Q: What is the target?

A: It is a YokE-like PH domain-containing protein from an unclassified Butyrivibrio, possibly just one domain of it. The binder is a nanobody, which offers three loops, CDR1, CDR2 and CDR3.

Q: Here are the starting sequences.

Target: MAKVGPELMNEMLNPLLQNGETYEAAAYAELTPKFPIMMYFGALGALLGGAPRPCFIGLTQSKINYVIFGGLKNDKIMGTGSINLNEITKVKISDKLFVKRAAIKVEKKKTVFSIRKKLKNIPDQERSLQIIIDRLSALSESLKKTA

Nanobody: EVQLQASGGGLVQAGGSLRLSCAASGRTFSLLGMAWFRQAPGKEREFVTAILLRTGSTSYTDSVKGRFTISRDNAKNTVYLEMNSLKPEDTAVYYCATPNGRIFILGAGPGAMDYWGQGTQVTVSS

Where is the site?

A: It spans target strands, including the stretch from Ile77 to Ser82, and helices bearing Pro15, Leu16, Tyr40 and Phe41. Numbering is sequential along each chain and follows no antibody scheme. The structures are models, so every effect on binding is computed rather than measured. Each candidate carries mutations in the nanobody and is compared with the template, the best design so far.

Q: What does leucine 106 to glutamate do?

A: The candidate is expected to be a much weaker binder. Leu106 in CDR3 pairs its backbone with the target's Met78, whereas the glutamate version cannot be placed reliably on the target. A charge may be unwelcome beside that greasy methionine. The starting design remains the template.

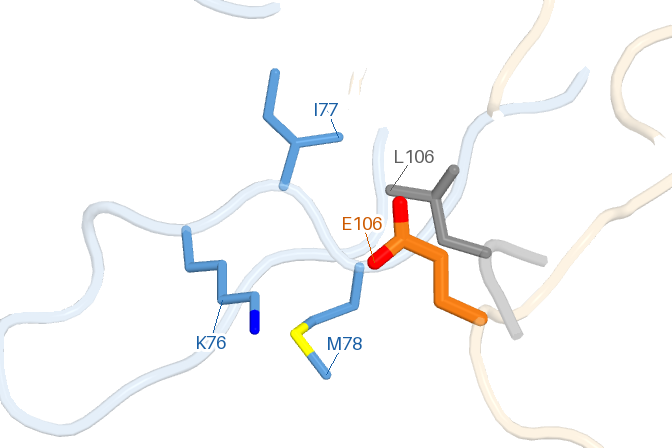
Leucine 106 to glutamate near the target's Lys76, Ile77 and Met78, with the old side chain gray, the new one orange and target residues blue. In every panel, a dashed line is a polar contact in that particular model; the text goes by what most predictions agree on, which may be fewer bonds.

Q: And isoleucine 103 to valine?

A: Computed binding is essentially unchanged. Ile103 in CDR3 rests against the target's Tyr40, Tyr66 and Ile68. The shorter valine keeps Tyr66 and meets Gly81 instead, while the nanobody's Phe29 loses its hydrogen bond to the target's Gln18. Either branched hydrophobic residue seems to serve, and isoleucine stays.

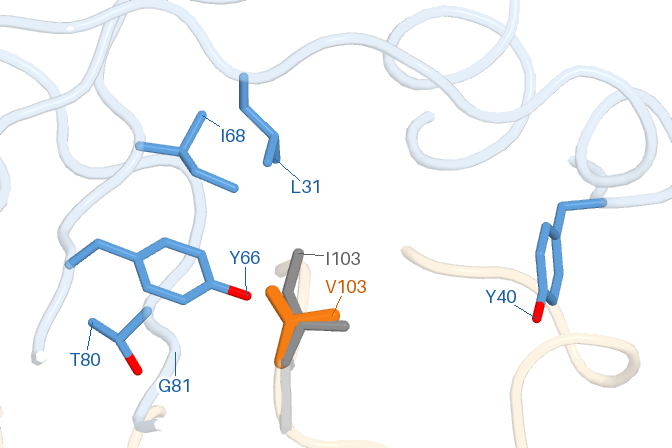
Isoleucine 103 to valine among the target's Tyr40, Tyr66, Ile68 and Gly81.

Q: What about phenylalanine 29 to glutamate with threonine 55 to valine?

A: Together they are predicted to improve binding. Position 29 in CDR1 makes the same backbone hydrogen bond to the target's Gln18 as before. In CDR2, Thr55 touches the target's Ile77, and valine adds Pro15 and Thr80. Swapping a hydroxyl for a methyl plausibly suits this largely nonpolar patch, but neither mutation is tested alone, so the credit belongs to the pair. This candidate becomes the template.

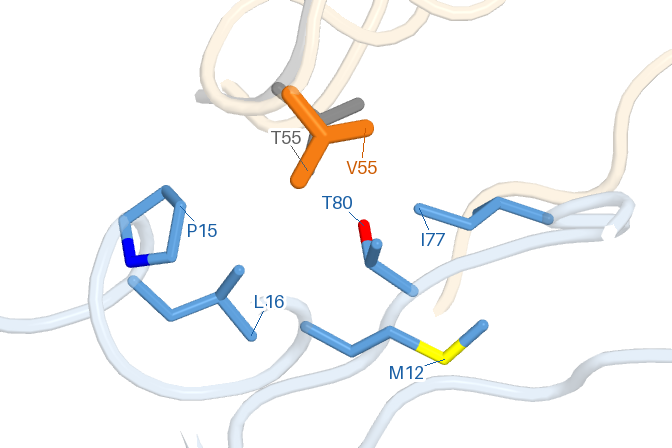
Threonine 55 to valine beside the target's Pro15, Ile77 and Thr80.

Q: How does glutamate 29 to lysine with leucine 106 to arginine fare?

A: It underperforms badly in silico. In the template, Glu29 bonds to the target's Gln18, and Leu106 meets the target's Met78 with both backbone and side chain. The candidate has no dependable bound model. Either mutation could be responsible, although the glutamate result also suggests that position 106 dislikes charge. Both are dropped.

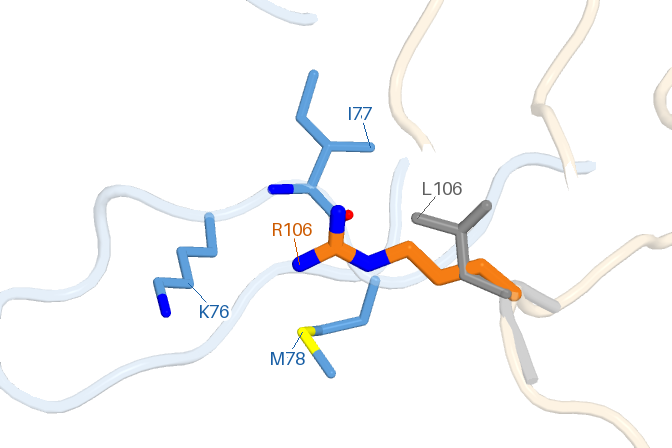
Leucine 106 to arginine near the target's Lys76, Ile77 and Met78.

Q: What happens with arginine 102 to glutamine?

A: Computed binding goes up. Arg102 in CDR3 pairs its backbone with the target's Ser82, touches Val106 and forms a salt bridge with Glu87. Glutamine gives up the bridge but keeps the rest, adding contact with the target's Ile83 and a backbone hydrogen bond to Tyr66. The nanobody's Leu52 also reaches the target's Thr80. A snug neutral residue may be worth more here than an ion pair, which must compete with water. Gln102 joins the template.

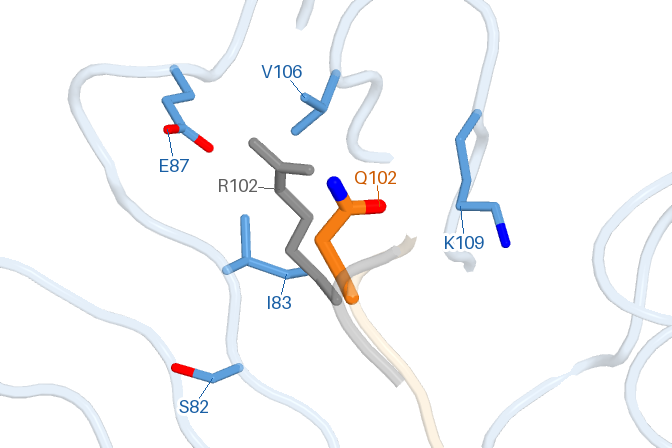
Arginine 102 to glutamine near the target's Ser82, Ile83, Glu87 and Val106.

Q: And methionine 113 to leucine?

A: This is a far poorer predicted binder. Neither residue makes lasting contact with the target from this CDR3 position. Elsewhere, the nanobody's Leu52 and Gln102 lose touch with the target's Thr80 and Ile83, respectively, which hardly explains so large a drop. Methionine may support the loop's shape, and it stays.

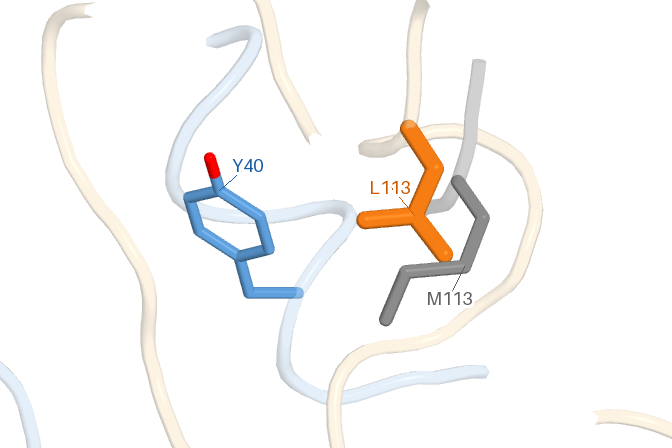
Methionine 113 to leucine, with the target's Tyr40.

Q: What does leucine 32 to threonine do?

A: Computed binding goes down sharply. Leu32 in CDR1 lies over the target's Gly81, where the lack of a side chain leaves the strand open to close packing. Threonine only grazes the target's Thr80, and the nanobody's Gln102 loses its bond to the target's Tyr66. Threonine may be too short to cover the glycine, and the template keeps leucine.

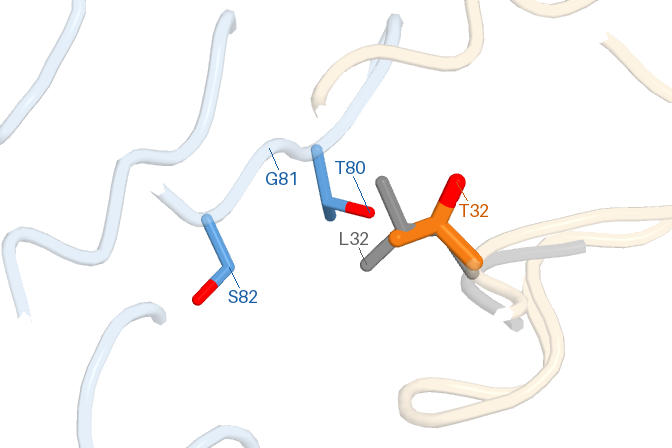
Leucine 32 to threonine by the target's Thr80, Gly81 and Ser82.

Q: How about asparagine 100 to isoleucine?

A: Predicted binding holds about level. Asn100 in CDR3 has no persistent target contact, while isoleucine gains a backbone hydrogen bond to the target's Lys109. That bond does not use the new side chain and brings no evident benefit, so the mutation is not carried forward.

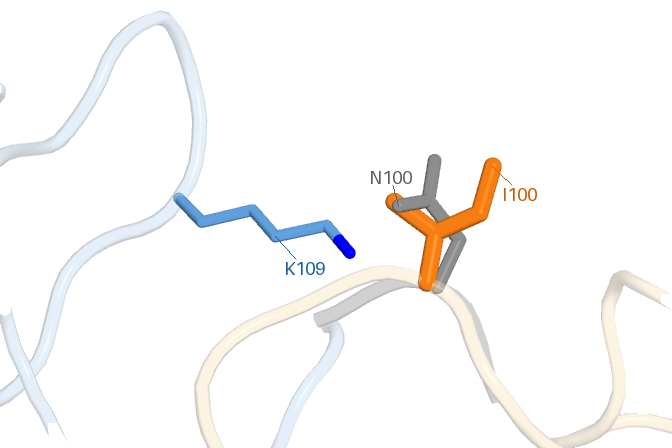
Asparagine 100 to isoleucine near the target's Lys109.

Q: And leucine 32 to tyrosine?

A: The mutation is predicted to impair binding severely. Leucine's contact with the target's Gly81 gives way to a complex too uncertain to interpret. A rigid aromatic ring may not fit so close to the strand, though that is only an inference. The template stands.

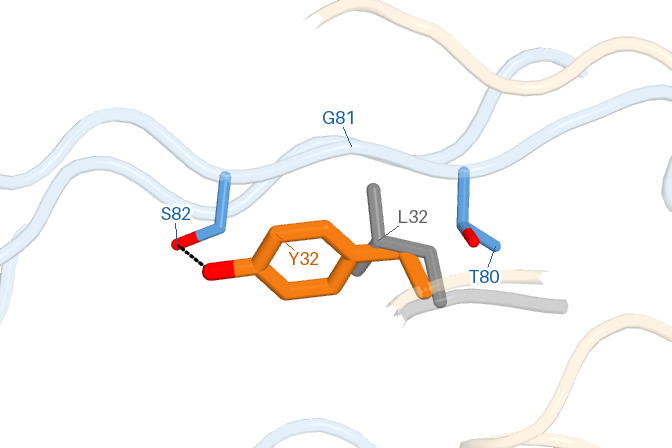
Leucine 32 to tyrosine by the target's Thr80, Gly81 and Ser82.

Q: What comes of glutamine 102 to lysine?

A: The candidate is expected to be a weaker binder. Lysine keeps the backbone pairing with the target's Ser82 and restores the salt bridge to Glu87, but loses glutamine's contacts with Tyr66, Ile83 and Val106. Both positive residues reach Glu87 and both trail glutamine, which suggests that close fit matters more than this charge pair. Gln102 stays.

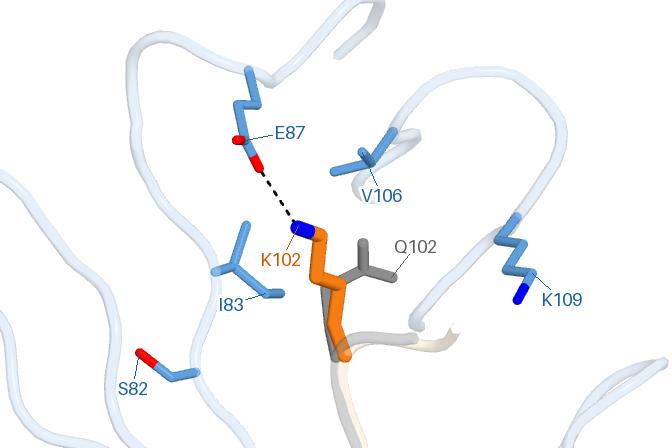
Glutamine 102 to lysine near the target's Ser82, Ile83, Glu87 and Val106.

Q: What about leucine 32 to asparagine with arginine 54 to phenylalanine?

A: The pair performs about as well as the template in silico. Asn32 trades leucine's packing against the target's Gly81 for glancing contact from Thr80 to Ser82. In CDR2, Phe54 leans on the target's Gln18, as arginine does. Asparagine, branched like leucine, may be tolerated, or phenylalanine may offset a loss; the pair cannot tell us which. Neither is kept.

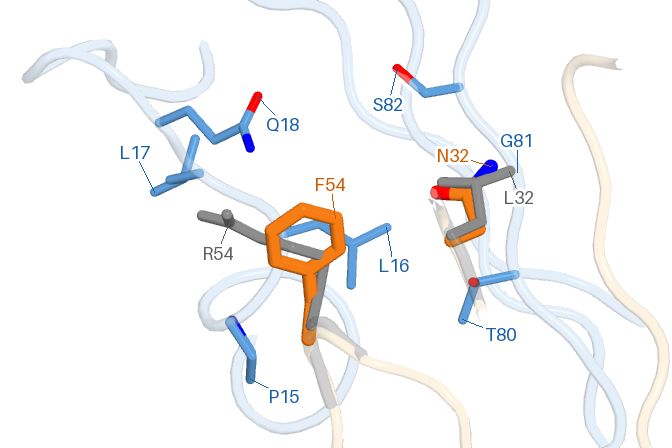
Arginine 54 to phenylalanine and leucine 32 to asparagine, with the target's Leu16, Gln18 and Thr80 to Ser82.

Q: How does phenylalanine 104 to leucine fare?

A: It gives a much poorer predicted binder. Both residues pair their CDR3 backbone with the target's Thr80, though the nanobody's Leu52 now loses contact with that threonine. The contacts leave the size of the drop unexplained. Perhaps the ring braces the nanobody's own loops. Phe104 is retained.

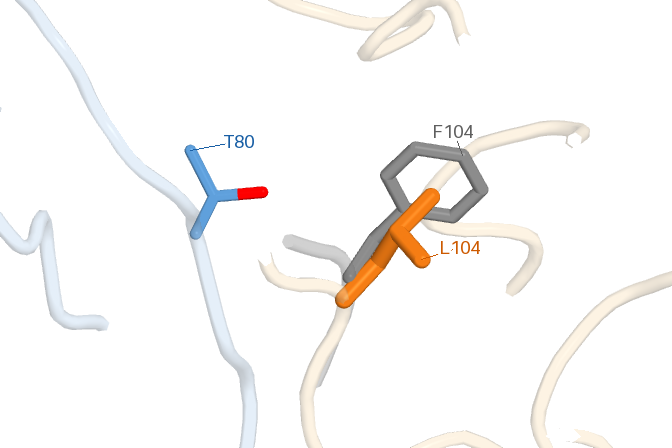
Phenylalanine 104 to leucine beside the target's Thr80.

Q: And leucine 32 to arginine?

A: It underperforms the template in silico. Arginine contacts the target's Ser82 instead of Gly81, and the nanobody's Gln102 again loses its bond to the target's Tyr66. Its flexibility may make it less disruptive than tyrosine, but it does not reproduce leucine's fit. Leu32 stays.

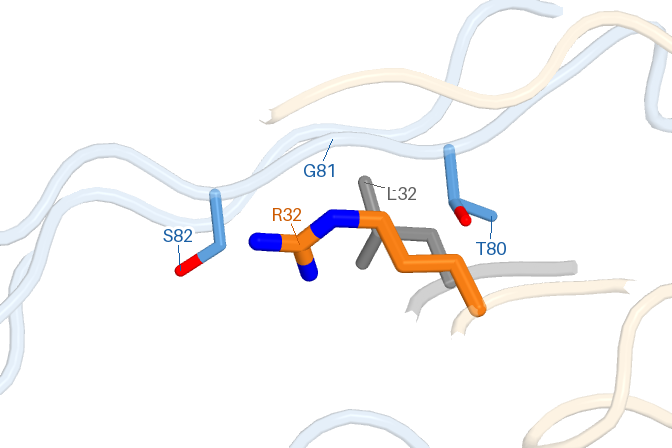
Leucine 32 to arginine by the target's Thr80, Gly81 and Ser82.

Q: What does isoleucine 105 to phenylalanine do?

A: Computed binding goes down. Ile105 in CDR3 nestles against the target's Tyr40 and Phe41. Phenylalanine keeps Phe41 but exchanges Tyr40 for Ile68. Both side chains are hydrophobic, so shape probably makes the difference, with the compact isoleucine better suited to the two target rings. The template is unchanged.

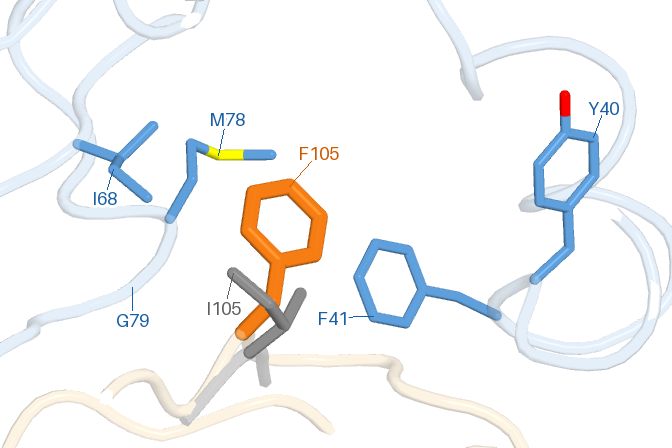
Isoleucine 105 to phenylalanine among the target's Tyr40, Phe41 and Ile68.

Q: And proline 99 to aspartate?

A: This candidate is expected to be a much stronger binder. Neither residue, at the base of CDR3, stays in contact with the target. The nanobody's Leu52, Gln102 and Ile103 even lose contact with the target's Thr80, Ile83 and Tyr66, respectively, so these changes do not explain the gain. Removing proline's backbone constraint may let the loop settle more favorably. Asp99 enters the template.

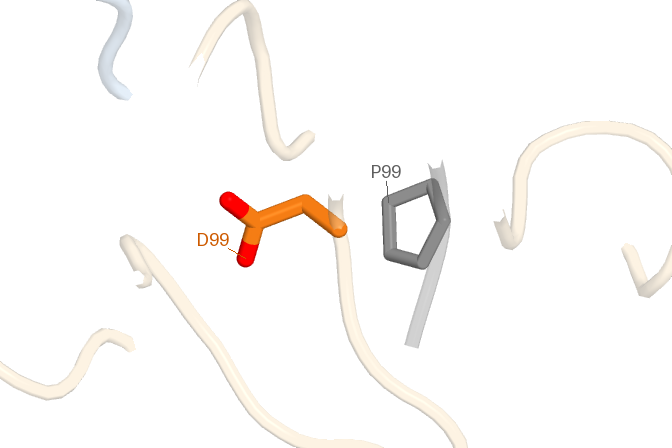
Proline 99 to aspartate, with no target residue close enough to be drawn.

Q: Which design is best overall?

A: The one combining Glu29, Val55, Asp99 and Gln102. It is a far better predicted binder than the starting nanobody, and its interface is modeled with confidence.

Its sequence is: EVQLQASGGGLVQAGGSLRLSCAASGRTESLLGMAWFRQAPGKEREFVTAILLRVGSTSYTDSVKGRFTISRDNAKNTVYLEMNSLKPEDTAVYYCATDNGQIFILGAGPGAMDYWGQGTQVTVSS

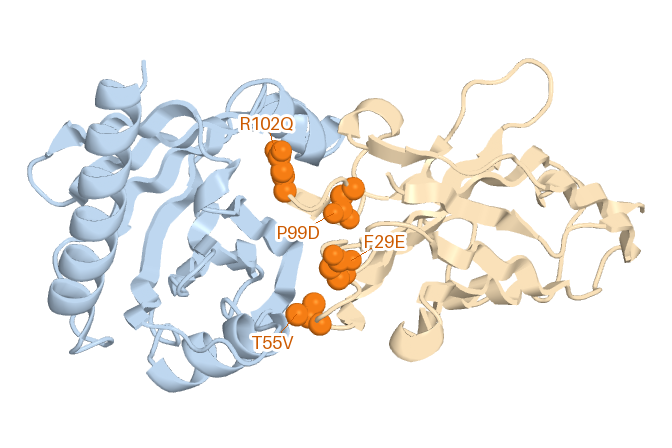
The whole final complex, with the target pale blue, the nanobody pale orange and side chains that differ from the start as orange spheres.

Q: What does this target want from a binder?

A: The predictions favor a CDR3 that runs along the target's strand, with nanobody positions 102, 104 and 106 pairing their backbones with the target's Ser82, Thr80 and Met78. Side chains matter there too: neutral glutamine at 102, phenylalanine at 104 and uncharged leucine at 106. The target's Tyr40 is a hydrophobic hub for the nanobody's Ile103, Ile105, Ala108 and Ala112, with valine tolerated at 103. In the final model, the nanobody's Asp114 also forms a salt bridge with the target's Lys109.

In the other loops, the models favor Leu32 over the target's Gly81, and Val55 against the target's Pro15 and Ile77, though that valine is tested only alongside Glu29. Away from direct contact, they prefer aspartate to proline at nanobody position 99 and methionine to leucine at 113.

On the nanobody, the predictions argue against charge at 106, positive residues at 102, leucine at 104, phenylalanine at 105, and threonine, tyrosine or arginine at 32.